Scientist: The target is mitochondrial oligoribonuclease from Lepeophtheirus salmonis: MSENRSNRDRIVWIDCEMTGLDLEVDVLMEVAVIITDKNLKPTKEGLNIVIHQPNSVLDAMTGFPKESHAKTGLTAACRMSKIDVKQAENDICNFIKMECGTTFGRPLLAGNSVGFDAKFLRKYMPSVTDILHYRIIDVSTIHECYNLWDREKLKFCPKKRKTHRALDDILESIEQMKVFKRIMFKQN

The starting minibinder is: MKKKKKKLLEKLEFIPLAIDYAWNQFERYARRAIETGSEFDLKAAKYYLKQFEEFAKQFEKLEKELEK

Predicted complex (target, then binder):
Amino acid sequence: MSENRSNRDRIVWIDCEMTGLDLEVDVLMEVAVIITDKNLKPTKEGLNIVIHQPNSVLDAMTGFPKESHAKTGLTAACRMSKIDVKQAENDICNFIKMECGTTFGRPLLAGNSVGFDAKFLRKYMPSVTDILHYRIIDVSTIHECYNLWDREKLKFCPKKRKTHRALDDILESIEQMKVFKRIMFKQN
Amino acid sequence: MKKKKKKLLEKLEFIPLAIDYAWNQFERYARRAIETGSEFDLKAAKYYLKQFEEFAKQFEKLEKELEK
């Protein structure tokens, strides 16, 4: 029907790990995708792809990103991965098409501050952003609404203590949204 | 025509997103550091606060370039 039509039955949650925050020089290291229904229930086990990057790119990291990605094992995993960014793009697109279908509009992208991730996806994986709806679900915006209008309810937001890896960050975002759905919207 | 102008427009779209991202990451890790006492989370919080400040400076520079 229409490419601008949103898919009301599927939400695509994405988190990216990068060598840094500079869109001009930094690159993707890991992309995780979880697809949920409108009730925030995953339709399938999530996809987590570690993307191969050259040693020269990985060795250029300094400061906290270098320390953090070394600690979580992501840098070593990137060196050893056999999946380049183009293969990762294809795998992610196929996963989204399989779980969301292509006949009911484009699913919305979701996460915390996910517009930032979307810029890296647009640069390095444009086919992924091309099959998503232009509107996003940014959990951070809803958090800020509670901070302004009912701050006491933020105490129900989940605590995270797992690794600094993309799949764990998505799970945290989904759990945060489940709390907001429960306390903000009708539960029918 | 000027690649400068195209890069300026791209930064207009990106820098506000980077500011928001850096602040949210700072808040997340600062809260975790307070709750857990983790030095690693404190390092993360300091890093993202510094990134937020740097992107804010870049935005000020961008605003000055737009006024020319």
């Amino acid at each position: 029907m229409s490419e601008n039509r949103s898919n009301r039955d599927r939400i695509v949650w994405i988190d990216c790990e990068m060598t840094g925050l500079d869109l001009e020089v930094d690159v993707l290291m890991e992309v995780a995708v979880i697809i949920t229904d409108k009730n925030l229930k995953p339709t399938k086990e999530g996809l987590n792809i570690v993307i191969h990057q050259p040693n020269s790119v990985l060795d250029a990291m300094t400061g906290f990103p270098k320390e953090s990605h070394a600690k979580t094992g992501l840098t070593a995993a990137c060196r050893m991965s056999k999946i380049d960014v183009k293969q990762a793009e294809n795998d992610i697109c196929n996963f989204i098409k399989m779980e969301c279908g292509t006949t009911f509009g484009r699913p919305l992208l979701a996460g915390n501050s996910v517009g930032f991730d979307a810029k890296f996806l647009r640069k390095y994986m444009p086919s992924v952003t091309d099959i998503l709806h232009y509107r996003i679900i940014d959990v951070s915006t809803i958090h800020e609404c509670y901070n302004l209008w009912d701050r006491e309810k933020l105490k129900f937001c989940p605590k995270k203590r797992k690794t600094h890896r993309a799949l764990d960050d998505i799970l945290e975002s989904i759990e945060q949204m489940k709390v907001f759905k429960r306390i903000m919207f009708k539960q029918n | 025509m000027k690649k400068k102008k195209k890069k300026l427009l791209e930064k207009l779209e990106f820098i506000p997103l980077a500011i928001d991202y850096a602040w949210n990451q700072f808040e997340r890790y600062a809260r975790r550091a307070i709750e857990t006492g983790s030095e690693f989370d404190l390092k993360a919080a300091k890093y993202y606060l510094k990134q937020f400040e740097e992107f804010a400076k870049q935005f000020e520079k961008l605003e000055k370039e737009l006024e020319k």

All structures, gains, losses and neutral effects here are computational estimates, not measurements.

Take D20S/R32E. Binder D20 hydrogen-bonds to target S113 near the like-charged D138, while binder R32 grazes target K160, K162 and H164. Would predictions prefer this candidate to the template?

Colleague: No, the template is predicted to bind better. E32 rests against target K162, but S20 makes no lasting contact, and binder N24 also loses its bond to S113. Losing those bonds may outweigh any relief from repulsion.

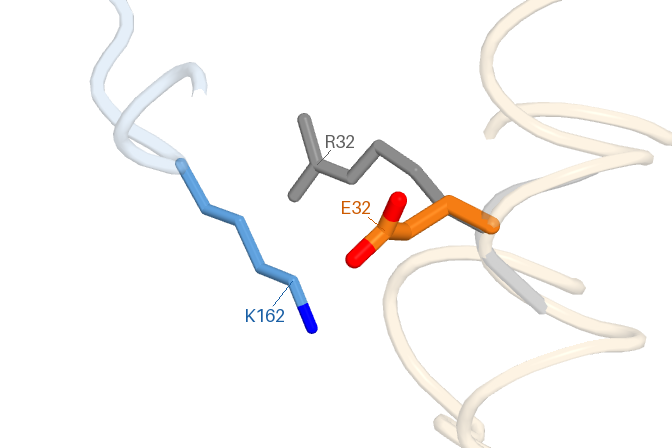
R32E beside target K162, with the old side chain gray, the new one orange and target residues blue. Here and below, any dashes link polar atoms that lie close in one sampled model; the text goes by what most predictions agree on, which may be fewer bonds.

Scientist: L17R/D20V/R31S changes D20 along with L17, which lies against target G115 and K119, and R31, which brushes target H143. Is predicted affinity intact?

Colleague: No, it drops sharply, and no reliable binding arrangement emerges. Arginine may repel target K119, and valine cannot hydrogen-bond through its side chain.

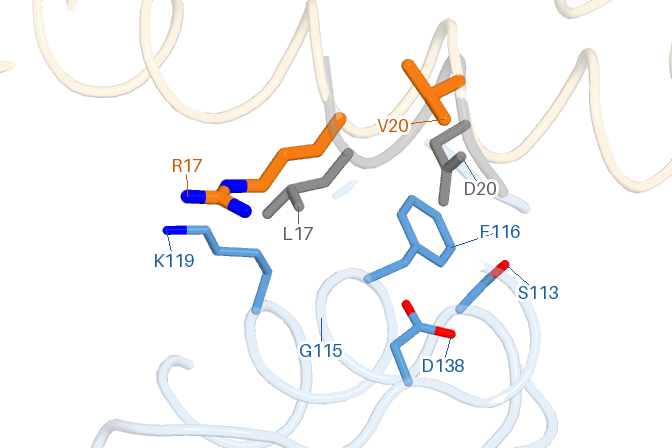
L17R and D20V with target S113, G115, F116, K119 and D138.

Scientist: Should F40Y/K43R go into affinity maturation? On the second helix, F40 touches target F64, S68, K71 and H164; K43 touches F64 and salt-bridges to E67.

Colleague: No, it seems to undermine modelled binding. Y40 hydrogen-bonds to target S68 but leaves H164, and R43 keeps the bridge but leaves F64. Binder D20 also loses its S113 bond, so the larger residues may disturb the overall fit.

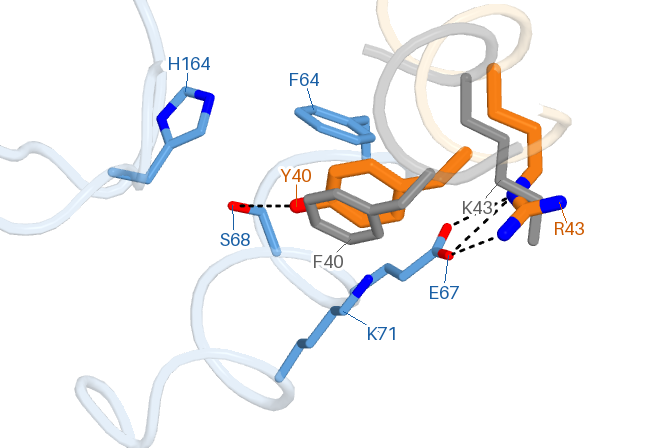
F40Y and K43R with target F64, E67, S68, K71 and H164.

Scientist: F40W/Y47F changes that same phenylalanine and Y47, which meets target F64 and P65. True or false: predicted binding is weaker than the template's.

Colleague: True. F47 keeps those contacts, but W40 trades target H164 for E67, and binder R28 loses its salt bridge to target D169. Extra bulk at 40 is a plausible cause.

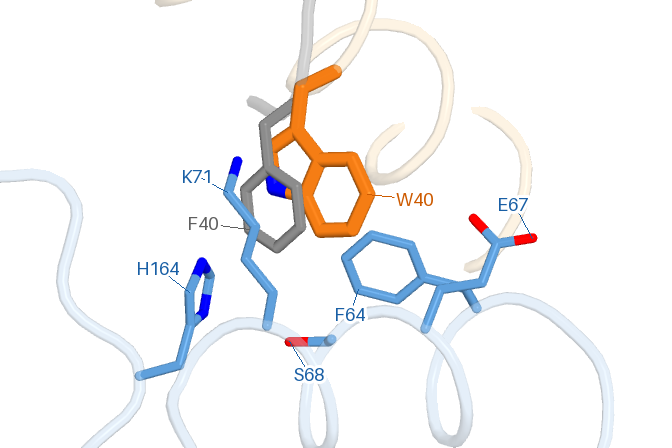
F40W with target F64, E67, S68, K71 and H164.

Scientist: In E13D/E35D, E13 salt-bridges to target K119, while E35 has no regular partner. Would this candidate be preferred?

Colleague: No, neither is predicted to bind better, so the template stays. The shorter D13 still reaches target K119, and D35 remains unengaged.

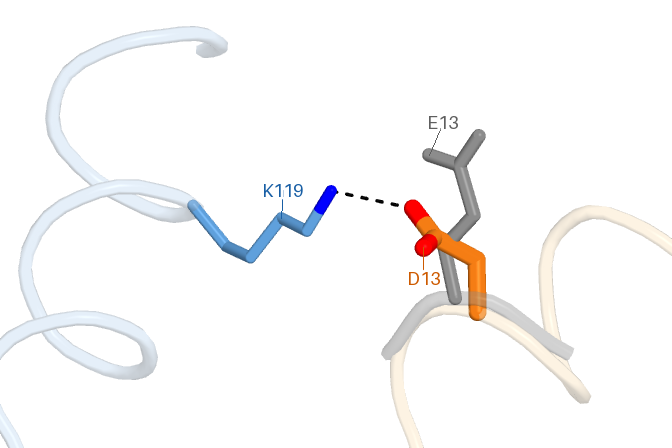
E13D with target K119.

Scientist: E13D/D20N/Y29F alters the partners of target K119 and S113, plus Y29, which touches and hydrogen-bonds to target H164. Does predicted affinity hold?

Colleague: No, it falls steeply. D13 and N20 only skim their partners, and F29 touches H164 without the hydroxyl needed for the bond. Since E13D was tolerated before, the other changes, or the combination, look more responsible.

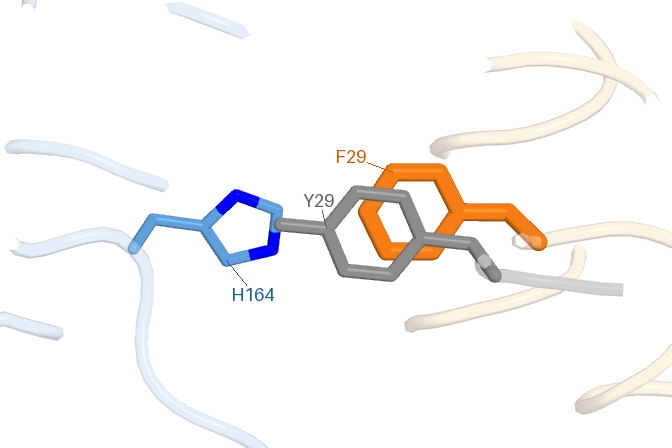
Y29F with target H164.

Scientist: Is F14S/K43G one for maturation? F14 nestles among target L23, F116, K119 and F120, and K43 bridges to target E67.

Colleague: No, predicted binding suffers badly, and the binder's placement becomes uncertain. Serine probably cannot fill that hydrophobic patch, and glycine may loosen the second helix.

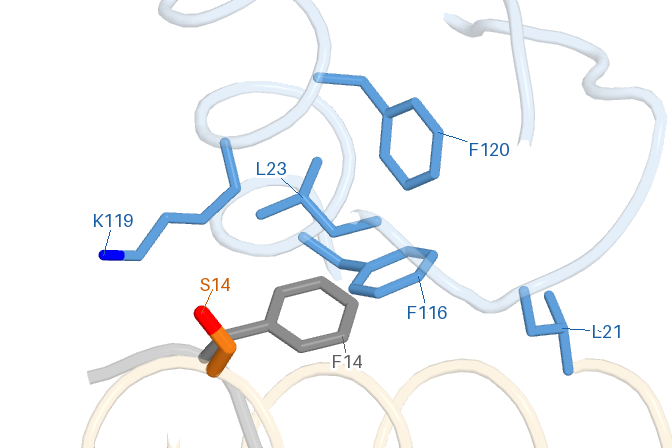
F14S with target L21, L23, F116, K119 and F120.

Scientist: K43S/F55G changes that lysine and F55, which rests on target L21. True or false: this candidate is expected to bind less tightly.

Colleague: True. S43 hardly reaches target F64 or E67, and G55 loses L21. A new salt bridge from binder K11 to target E24 apparently cannot make up for the lost hydrophobic contact.

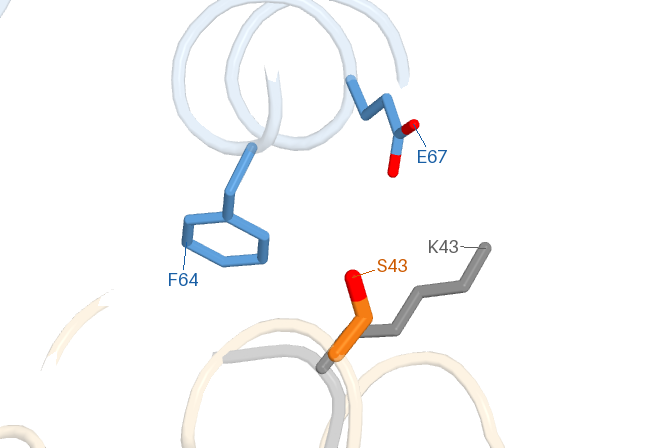
K43S with target F64 and E67.

Scientist: With K7L/A44Q, K7 just brushes target E24, and A44 sits against target F64. Would predictions favor it?

Colleague: No, the template is predicted to bind much better. L7 is unengaged and Q44 still touches F64. Glutamine may crowd a tight spot, but the contacts don't explain so large a loss.

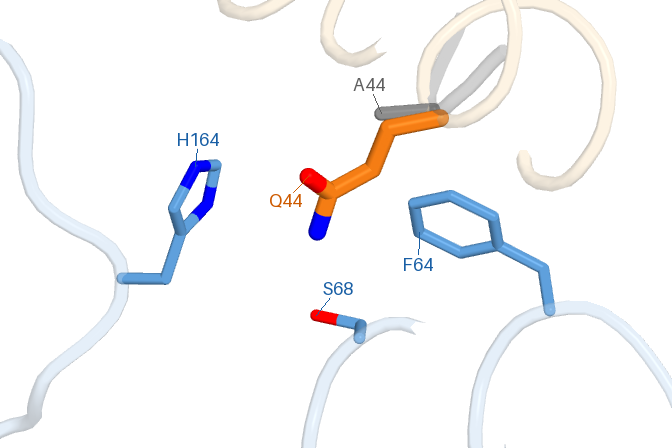
A44Q with target F64, S68 and H164.

Scientist: Consider R28M/D41P/F55S. R28 salt-bridges to target D169 and E172 near the positive K160, D41 grazes target H164, and F55 covers target L21. Does predicted affinity survive?

Colleague: No, it plunges, leaving no trustworthy model of the complex. Methionine lacks the charge, proline can distort a helix, and serine offers little hydrophobic surface. Any could contribute.

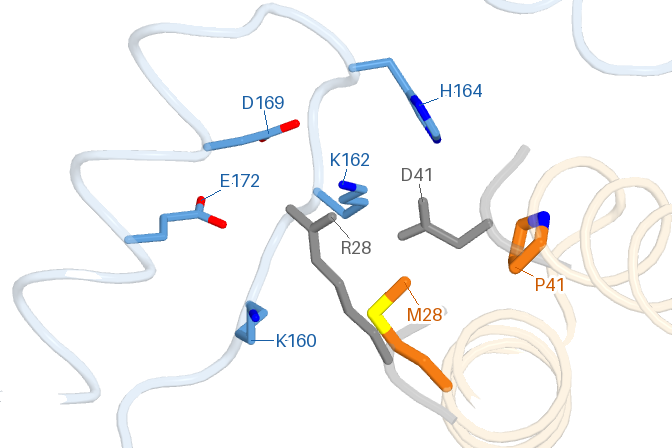
R28M and D41P with target K160, K162, H164, D169 and E172.

Scientist: Should I34A/S38E go forward? Neither I34, in the first helix, nor S38, in the connecting loop, regularly touches the target.

Colleague: Yes, it seems to boost predicted binding and becomes the template. Neither new residue engages the target, so contacts don't explain the gain.

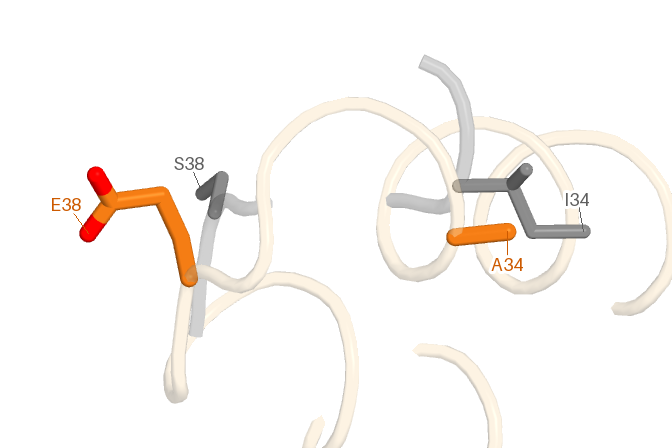
S38E and I34A, with no target residue close enough to draw.

Scientist: In E13L/L17Y/E35D, E13 pairs with target K119, L17 lies over G115 and K119, and E35 now grazes target K159. True or false: modelled binding weakens.

Colleague: True. Y17 adds target F116, but L13 and D35 contact nothing consistently. The missing charge at 13 or the bulk at 17 could be responsible.

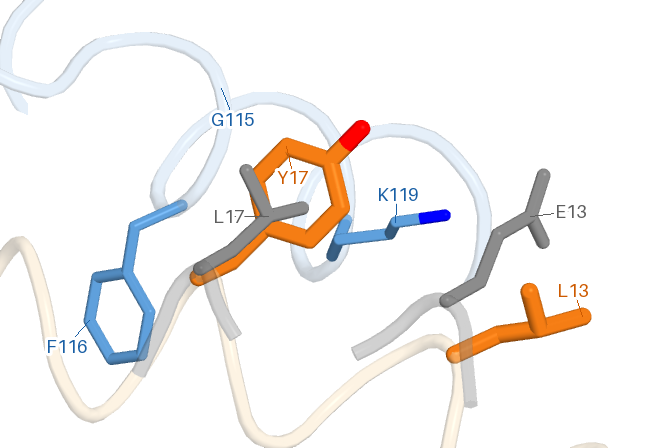
L17Y and E13L with target G115, F116 and K119.

Scientist: Would L17A/A44G/Y47W be preferred? L17 touches target G115 and K119, A44 touches F64, and Y47 touches F64 and P65.

Colleague: No, predicted binding is about equal, and the template stays. W47 extends to target L21 and G63, while A17 keeps only K119 and G44 scarcely meets F64. The broader ring may offset losses that include binder E13's salt bridge and Y29's hydrogen bond.

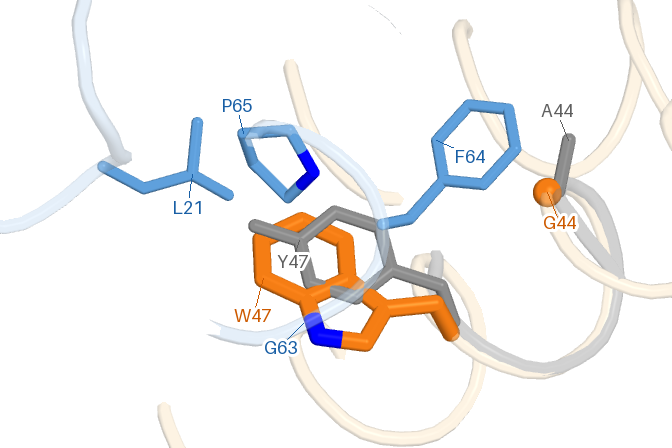
Y47W and A44G with target L21, G63, F64 and P65.

Scientist: Take A18E/Y21K/F40L. A18 faces target F116, binder Y21 touches target L21, S113 and F116, and F40 spans F64, S68 and K71. Is modelled affinity preserved?

Colleague: No, it drops heavily and the binder shifts. E18 bonds to target L23's backbone but sits near the like-charged D22. K21 loses S113, L40 keeps only F64, and binder F14 leaves F116 and F120. Charges probably suit this hydrophobic patch poorly.

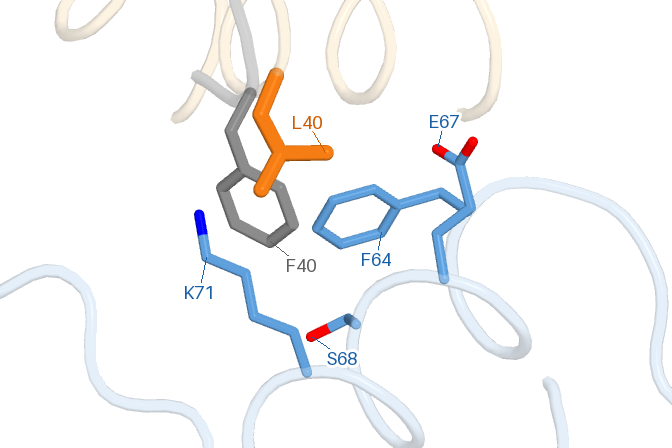
F40L with target F64, E67, S68 and K71.

Scientist: Does R32L/D41Y/A44G belong in maturation? R32 grazes target K160, R161 and K162, D41 now lacks a partner, and A44 meets target F64.

Colleague: Yes, predicted binding improves, making this the template. Y41 hydrogen-bonds to target K162's backbone, and binder R28 to R161's. L32 only skims that loop, and G44 eases off F64, which binder Y29 now touches. The new bonds and less positive charge beside a basic loop may help, but no single change can take the credit.

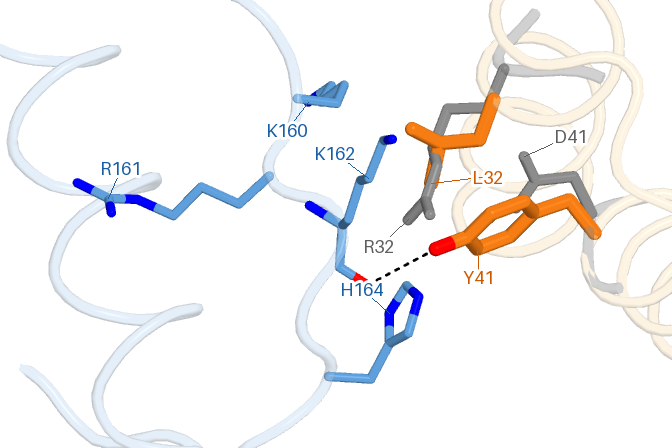
R32L and D41Y with target K160, R161, K162 and H164.

Scientist: In K43A/F55Y, K43 touches target F64 and bridges to E67, and F55 meets target L21. True or false: predicted binding is looser.

Colleague: False, it is roughly equal, so the template stays. A43 keeps F64 without the bridge, and Y55 hydrogen-bonds to L21's backbone. Either the bridge is dispensable or the new bond compensates.

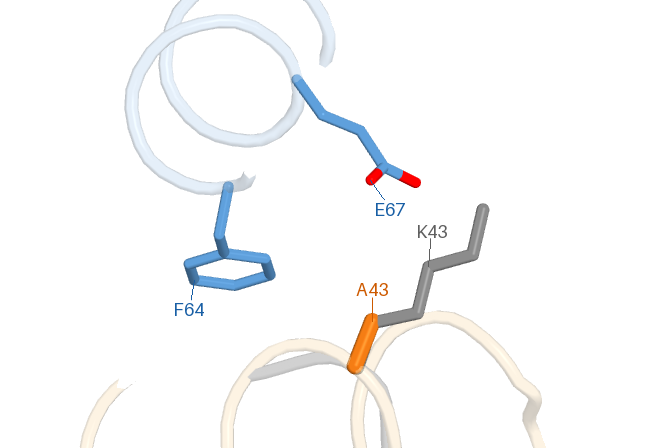
K43A with target F64 and E67.

Scientist: Which design comes out best?

Colleague: The one carrying R32L/I34A/S38E/D41Y/A44G, predicted to bind better than the start: MKKKKKKLLEKLEFIPLAIDYAWNQFERYARLAAETGEEFYLKGAKYYLKQFEEFAKQFEKLEKELEK

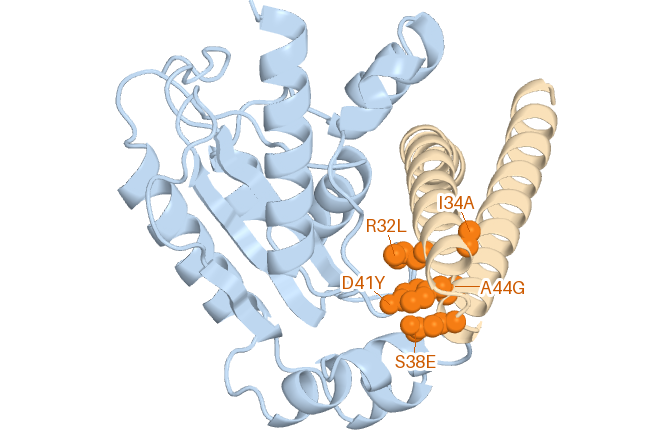
The final complex, with the target pale blue, the binder pale orange and side chains that differ from the start as orange spheres.

Scientist: What does this target want from a binder?

Colleague: The predictions favor hydrophobic cover in two areas. Binder F14, L17, A18 and Y21 cover the patch around target L21, L23, F116 and F120, helped by a ring at 55. Around target F64, they favor phenylalanine at binder 40, an aromatic at 47 and something tiny at 44.

Favored polar contacts are binder D20 and N24 at target S113, R28 at D169 and E172, Y29 at H164, and Y41 at the K162 backbone, with uncharged L32 nearby. An acid at binder 13 suits target K119, though that bridge and K43's look negotiable.

Most changes came in groups, so these preferences are inferences. The predictions argue against replacing D20 or F40, shrinking F14, removing R28's charge, putting charges in the hydrophobic patch, or adding proline to the second helix.